# Designing a minibinder against a putative nickel-responsive regulator

The starting design is a 76-residue minibinder with three helices, and it has no dependable predicted position on its target, a putative nickel-responsive regulator from Planctomycetota. All structures and binding effects here are computed, not measured.

Target sequence: MGVVRFSVSLEGELLDQFNRYCSEQRFATRSEAVRQLLRERLTTHAWHSDCRDAAGTLTLVYDHHRPMLRDQLMELQHQHNDLVVSTLHAHLTHDICLEVILLRGPAGRLQQLAAQLRGLKGIFKGELVMAAADEATLAQTHSHRHETEDGSHAATAHHHEHGRDQARARGTRNSHPHE

Starting design: GREKEIFKKELKEFAKLVRRMNLTEKTKLALLRNFYEAFQRLFGVDGDDQEKYYEMFAEILANFIKEEKKRRRRRR

Co-folded model of the target and the binder:
Amino acid sequence: MGVVRFSVSLEGELLDQFNRYCSEQRFATRSEAVRQLLRERLTTHAWHSDCRDAAGTLTLVYDHHRPMLRDQLMELQHQHNDLVVSTLHAHLTHDICLEVILLRGPAGRLQQLAAQLRGLKGIFKGELVMAAADEATLAQTHSHRHETEDGSHAATAHHHEHGRDQARARGTRNSHPHE
Amino acid sequence: GREKEIFKKELKEFAKLVRRMNLTEKTKLALLRNFYEAFQRLFGVDGDDQEKYYEMFAEILANFIKEEKKRRRRRR
Repeated sequence: MGVVRFSVSLEGELLDQFNRYCSEQRFATRSEAVRQLLRERLTTHAWHSDCRDAAGTLTLVYDHHRPMLRDQLMELQHQHNDLVVSTLHAHLTHDICLEVILLRGPAGRLQQLAAQLRGLKGIFKGELVMAAADEATLAQTHSHRHETEDGSHAATAHHHEHGRDQARARGTRNSHPHE
Repeated sequence: GREKEIFKKELKEFAKLVRRMNLTEKTKLALLRNFYEAFQRLFGVDGDDQEKYYEMFAEILANFIKEEKKRRRRRR
């Protein structure tokens, strides 16, 4: 497949930032930098919505004292409980919480969940890092069984459980009439 | 101080959770490294403390690999 050319128009400030990035990363040319950024972004994008199984670590840093945030975190994880393997919770300070969520499932769903969690008001930082979830070949016999994970997570925090009223209304791809 | 104790404790707990997953050793090690790298980024660990964090991570990783080899020998 051959090389093709295209051009873009950028704001001056963005171009300055891009030039600094190229210098810091020691790219030989801007074209090389653009190709690498596109390849990385499109590879990440290609993880979404496909059948590829992934394992992920989602790390969140957030405000401990924001009451609705903890309820929102719990609700989103509950809505996607098939993806959440375990959660670790630690207090970095009396004001700041660290939460590490171990995830497994289709990469697109992990990315969607991570984006939803990062988008909550009060999340200071959030980072998802994924790896292909290759199962051990010797476990092909499917001796693994569904097993209930016992015990509380790292924190002893007990939250009032919110019943699911109508929080399930979402824009699933369903056979809706065309507009 | 307290960040180092939290790092060590939480990475040890995280390693226990990862070990129970039905994943290859390669994937399990990647998850442990991701925890370490995310923690480093979030706390902004500088050079004065960086070696201590590497030592704690390396110790936990070495133990994880050692235990995985024991499990592999017993299961074949």

Substitutions always refer to the binder, and each design is made from the running best and compared with it.

## 1. L17Y/N22Y/L23G

L17 lies in helix 1, with N22 and L23 in the following loop, and none has a reliable contact. Would L17Y/N22Y/L23G strengthen the binder's grip?

No, the predicted grip weakens. The binder remains unplaced, so contacts cannot explain why.

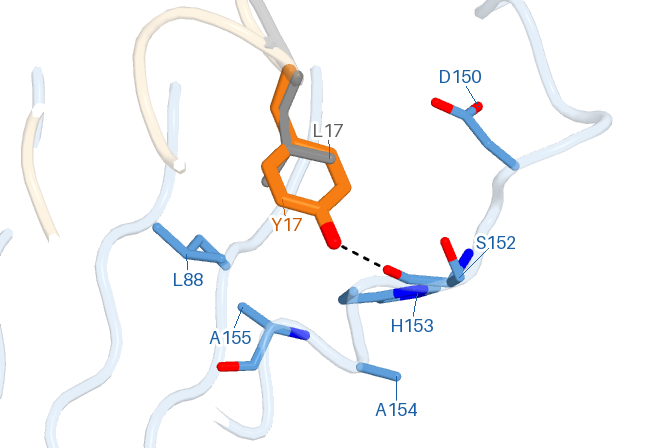
L17Y near target L88 and H153, with the old binder overlaid on the new pose; close-ups show old side chains in gray, new ones in orange and target residues in blue. Throughout, dashed lines are the polar contacts of just the one model drawn; the text counts only contacts that most of the models share.

## 2. R2Q/E10R/R20I

These three charged residues of helix 1 have no known partners. Would R2Q/E10R/R20I be a step backward?

No, the prediction is more like standing still. Even with the charge at position 10 reversed, no clear pose emerges.

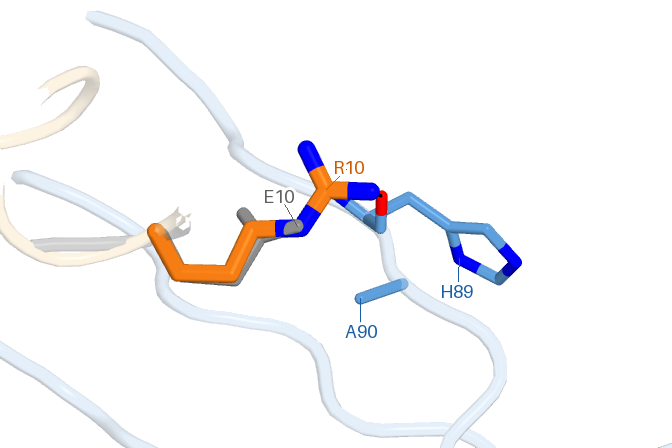
E10R near target H89 and A90.

## 3. E10D/M21L/L23M

Like E10, loop residues M21 and L23 lack defined contacts. If E10D/M21L/L23M were the only difference, would binding remain the same?

Yes, computed binding stays about the same. These conservative swaps preserve charge and hydrophobic character, and the placement is still uncertain.

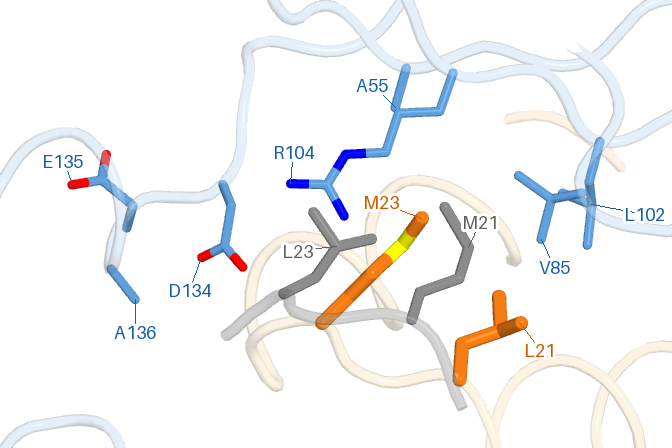
L23M and M21L near target V85, L102 and R104.

## 4. E13L/F39M/F43W

E13 in helix 1 and F39 and F43 in helix 2 have no established partners. Can you tell whether E13L/F39M/F43W improves affinity?

Predicted affinity drops. Replacing two phenylalanines might disturb packing between the helices, but there is no trustworthy pose to check.

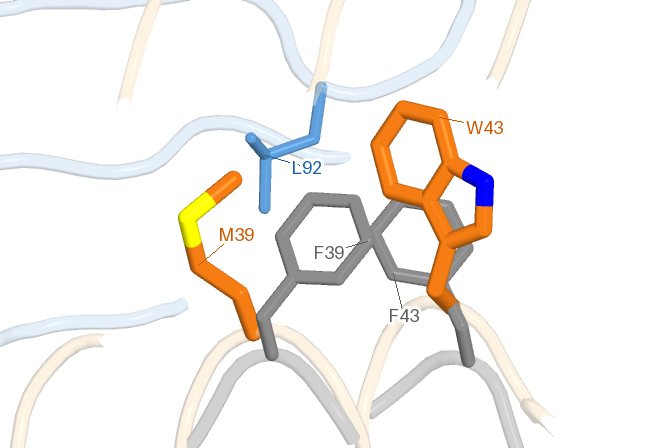
F43W and F39M near target L92.

## 5. L17F/T27L

Neither L17 nor T27, early in helix 2, has a settled contact. Would the L17F/T27L variant bind better or worse?

Worse, by prediction, and it finds no firm position. Both aromatic replacements of L17 accompany losses, though neither comes alone.

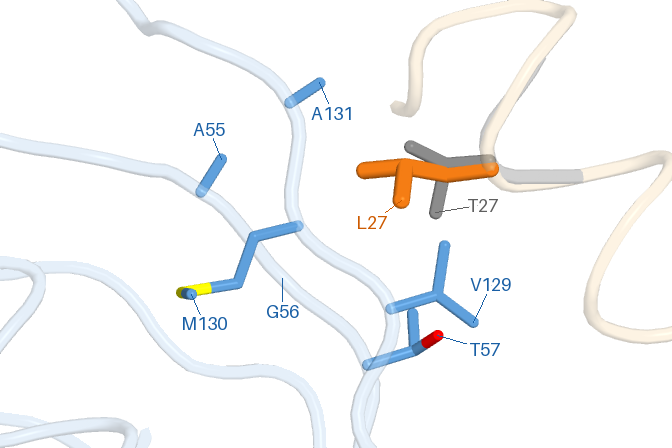
T27L near target T57, V129 and M130.

## 6. E13W/A30Y

E13 and helix 2's small A30 have no dependable contacts. Would two large rings, E13W/A30Y, tighten the grip?

No, the modelled grip loosens. The added aromatic surface does not anchor the binder, and the cause of the loss is unclear.

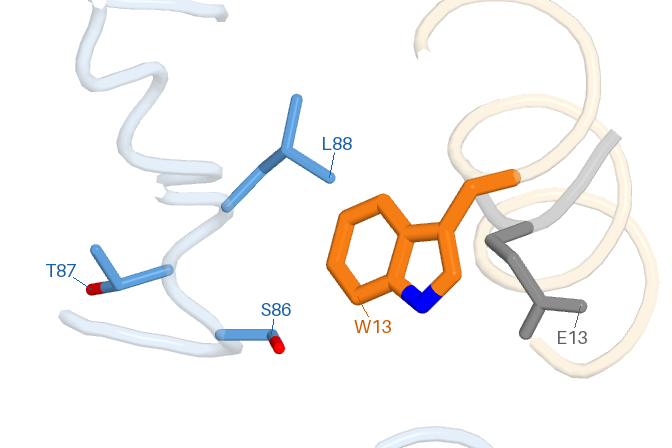
E13W near target S86, T87 and L88.

## 7. R2M/R76W

These arginines sit at opposite ends of the binder, without identifiable partners. Would R2M/R76W set it back?

No, expected binding holds roughly level. Neither hydrophobic replacement touches the target steadily, which may be why little changes.

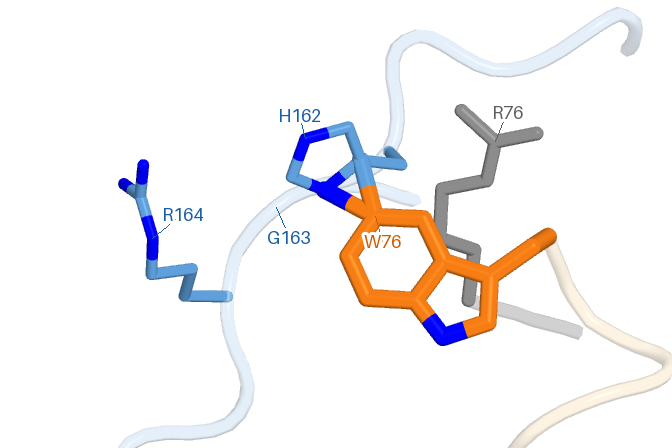
R76W near target H162, G163 and R164.

## 8. T24S/G44D/R76Q

T24 and G44 occupy the loops flanking helix 2 and, like R76, have no defined contacts. With T24S/G44D/R76Q, would binding stay the same?

No, predicted binding increases, and this becomes the running best. The binder now has a pose. S24 rests against the target's loop residue D134 and hydrogen-bonds to its backbone, D44 grazes target K125, and Q76 has no lasting contact.

Polar contacts at both ends of helix 2 may help position it, although no single substitution can take the credit.

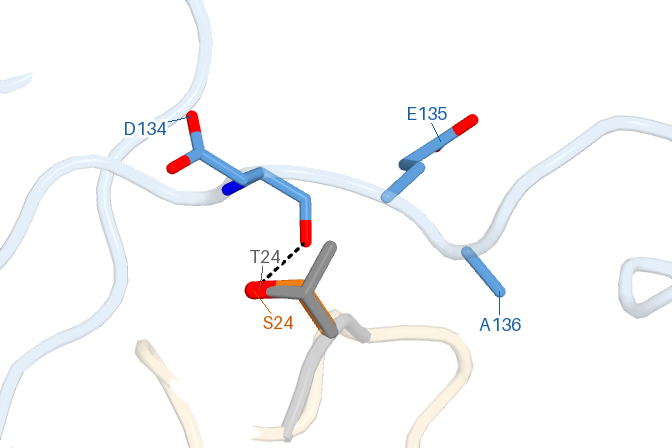
T24S near target D134, E135 and A136.

## 9. N22V/S24K/A30M

N22 makes a backbone hydrogen bond to target R104, S24 bonds to target D134, and A30 brushes target A131. Do you expect N22V/S24K/A30M to improve affinity?

Computed affinity falls, and the pose becomes unreliable. Branched valine and long lysine may unsettle a loop that binds through its backbone, or methionine may crowd the interface.

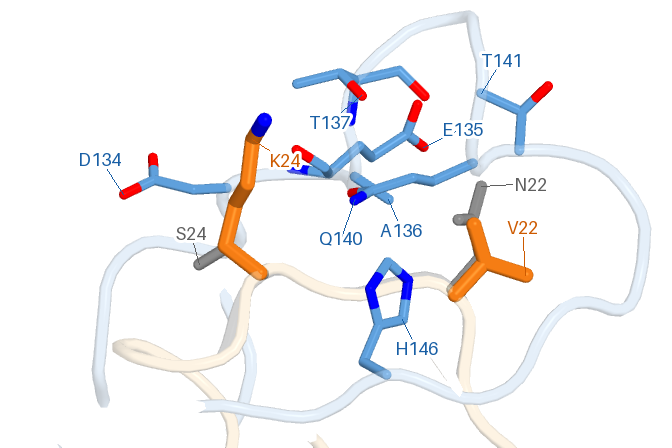
N22V and S24K near target D134, E135 and A136.

## 10. R33F/D44Q/E67S

D44 lightly touches target K125, while R33 in helix 2 and E67 in helix 3 have no steady partners. Would R33F/D44Q/E67S bind better or worse?

It is predicted to bind worse, with no secure placement. Removing the negative charge beside target K125 is one plausible cause, but two other charges disappear with it.

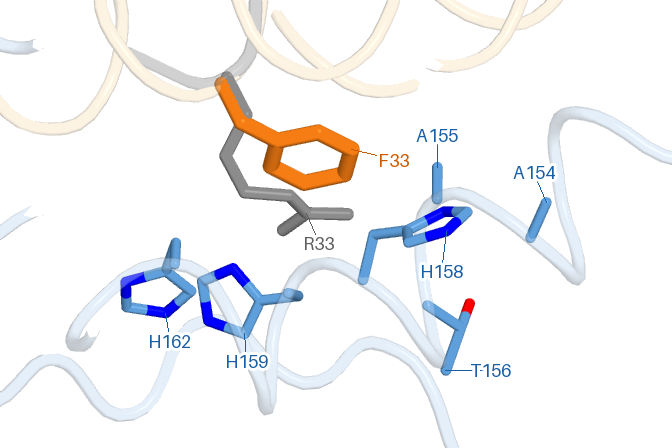
R33F near target H158, H159 and H162.

## 11. M21E/K28S/R74D

M21 packs against target V85, L102 and R104, whereas K28 in helix 2 and R74 in helix 3 make no consistent contact. Would M21E/K28S/R74D strengthen the hold?

No, the predicted hold weakens and the clear pose is lost. Despite the nearby arginine, glutamate probably suits this largely hydrophobic patch poorly, since burying a charge is costly.

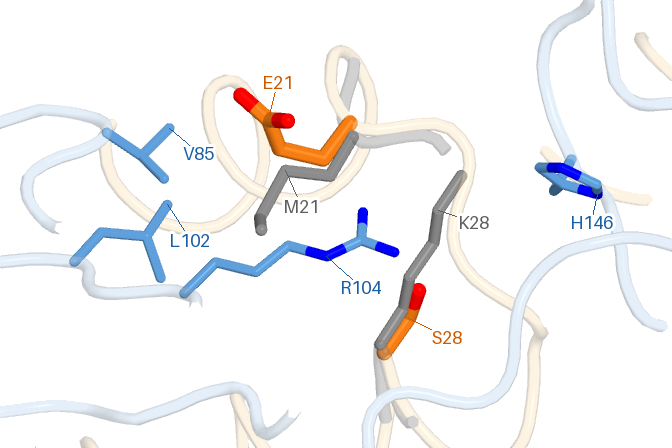
M21E and K28S near target V85, L102 and R104.

## 12. E25Q/N34T

In helix 2, E25 has no steady partner and N34 leans on target V129. Would E25Q/N34T be a step backward?

No, it is a large predicted step forward and the new running best. Q25 still makes no regular contact, but T34 hydrogen-bonds to target T57 and packs against V129 and M130. As the pose shifts, binder R2 bonds to the backbone of target H91 and L92, and binder L31 meets target L102.

Threonine offers both a hydroxyl and a methyl group, which seems apt for this mixed polar and hydrophobic spot. E25Q may also contribute.

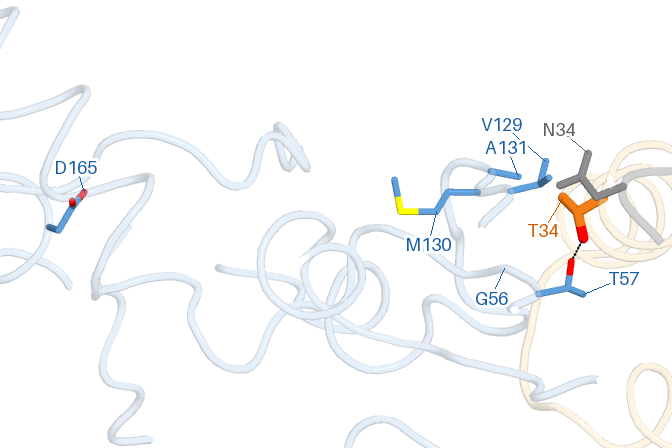
N34T near target T57, V129 and M130.

## 13. T27N/F35Y

T27 hydrogen-bonds to the backbone of target A132 and D134 and touches A133, while F35 in helix 2 sits against target V100. Would T27N/F35Y leave binding unchanged?

No, modelled binding decreases sharply. N27 only skims the target, without those hydrogen bonds, though Y35 still reaches V100. The binder shifts, losing its R2 bonds and its E13 contact with target L88. Asparagine may have the wrong geometry, or tyrosine's hydroxyl may fit badly in hydrophobic surroundings.

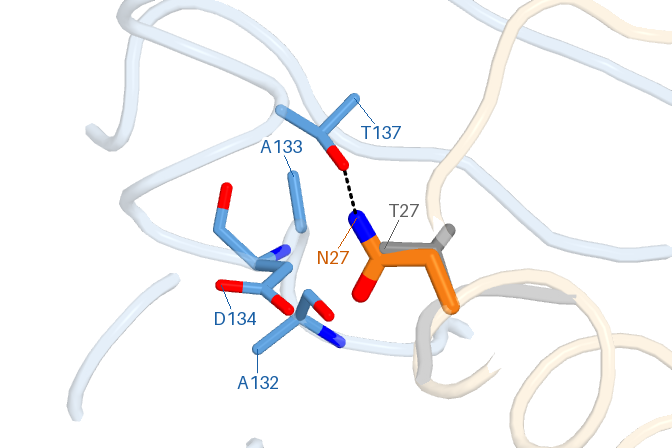
T27N near target A132, A133 and D134.

## 14. I6K/F14L/N22R

In helix 1, I6 touches target L92, and F14 spans target T57, L88, V100 and L102. N22 has its backbone bond to target R104. Could you say whether I6K/F14L/N22R raises affinity?

Predicted affinity drops steeply. L14 reaches only V100 and L102, K6 trades packing for a hydrogen bond to target H91's backbone, and R22 keeps the backbone bond. In the shifted pose, binder F35 gains target L98, but R2's bonds and M21's contact with target R104 vanish. Reduced hydrophobic coverage by helix 1 is a likely cause.

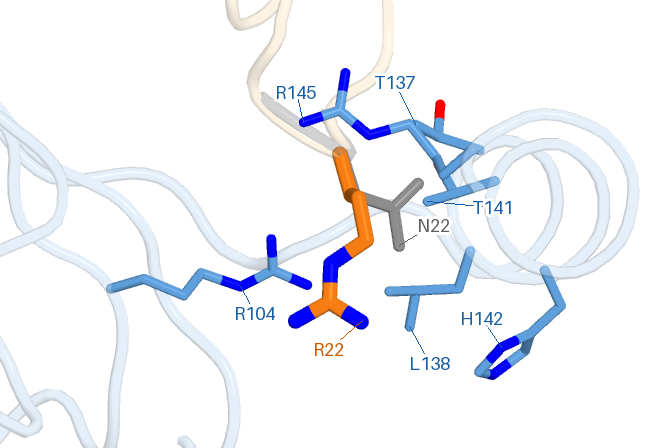
N22R near target R104, T141 and H142.

## 15. E10Q/L42V/L61V

E10 rests on target A90. L42, late in helix 2, touches target T59, K125, G126 and E127, with a backbone hydrogen bond to K125. L61 in helix 3 has no steady partner. Would E10Q/L42V/L61V bind better or worse?

Far better in the prediction, making it the running best. Q10 keeps A90 and V61 stays off the interface. V42 gives up G126 and the hydrogen bond but adds the target's V61.

The pose moves so that binder F35 packs against target T57 and forms a backbone hydrogen bond with it, while binder E37 reaches target V129. Target E127 loses its contact with binder A38 and its salt bridge with R41. The shorter valine may let helix 2 settle more snugly, though its effect is not isolated.

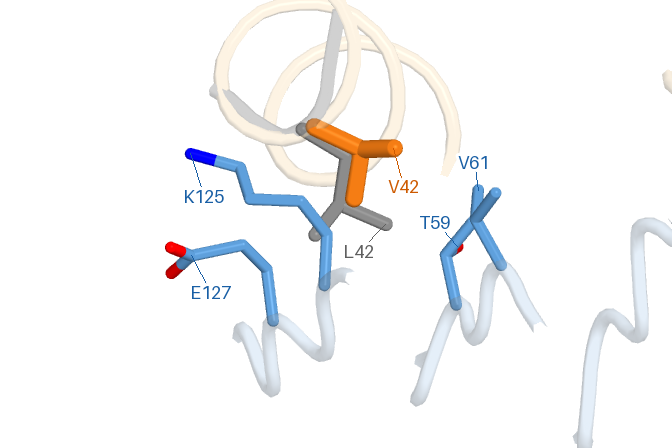
L42V near target T59, V61, K125 and E127.

## 16. K26R/F35L

K26 in helix 2 has no persistent contact, while F35 engages target T57 and V100. Would K26R/F35L give a firmer grip?

No, the computed grip is much weaker. R26 reaches target H142, but L35 retains only V100. The binder shifts, and its M21, L31 and A38 lose target V85, L102 and V129, respectively. Binder F39 gains target L98 and the R41 salt bridge returns, without making up the loss. Leucine probably cannot fill the space of the flat ring.

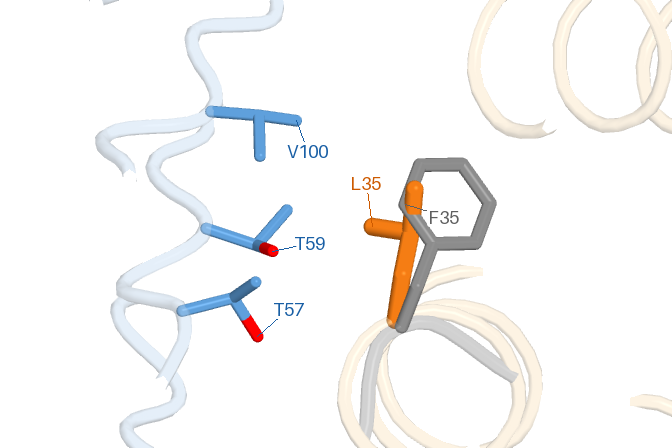
F35L near target T57, T59 and V100.

## 17. I6F/F35M/A38I

I6 contacts target L92, F35 covers target T57 and V100, and A38 in helix 2 nestles against target T57 and V129. Would I6F/F35M/A38I be a setback?

Yes, predicted binding worsens greatly, and no reliable pose remains. Isoleucine may be too bulky for alanine's place. Tyrosine, leucine and methionine at position 35 all accompany large losses, suggesting a need for phenylalanine's shape and nonpolar character, although each comes with other substitutions.

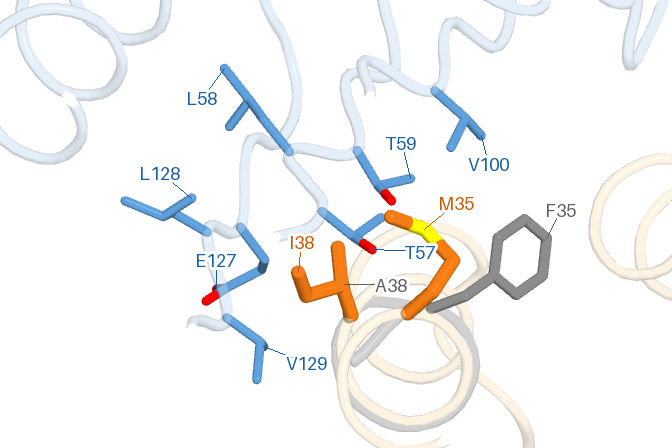
A38I and F35M near target T57, V100 and V129.

## What this target wants

Design 15 is the overall best, carrying E10Q/T24S/E25Q/N34T/L42V/G44D/L61V/R76Q. It has a confidently modelled interface and far better predicted binding than the start.

Final design: GREKEIFKKQLKEFAKLVRRMNLSQKTKLALLRTFYEAFQRVFDVDGDDQEKYYEMFAEIVANFIKEEKKRRRRRQ

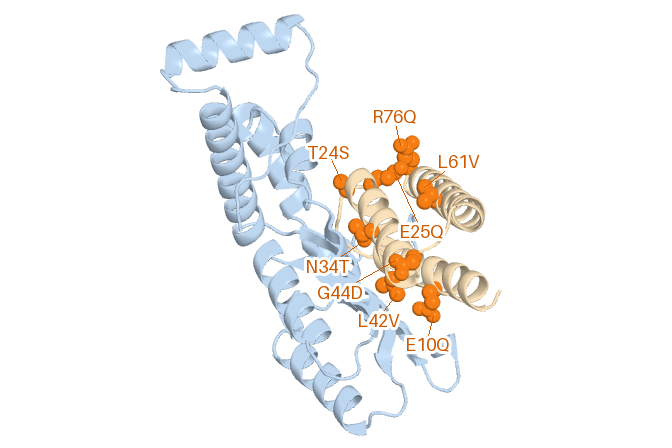
The final complex, with the target in pale blue, the binder in pale orange and side chains that differ from the start as orange spheres.

The predictions favor two helices laid across the target's largely hydrophobic strands. Binder F14 and F35 supply rings over target T57 and V100, surrounded by nonpolar I6, L17, V18, M21, L31 and F43, which together cover target V85, L88, L92, L98 and L102.

Along helix 2, the predictions favor compact side chains: T34 to hydrogen-bond with target T57, A38 against target T57 and V129, and V42 by target T59 and V61. Polar contacts secure the edges, with binder R2 bonding to the backbone of target H91 and L92, and binder D44 forming a salt bridge with target K125.

Since substitutions come in groups, the cautions are inferences. The predictions argue against replacing F14 or F35, putting charge at binder positions 6 or 21, enlarging A38, and removing the charge of D44.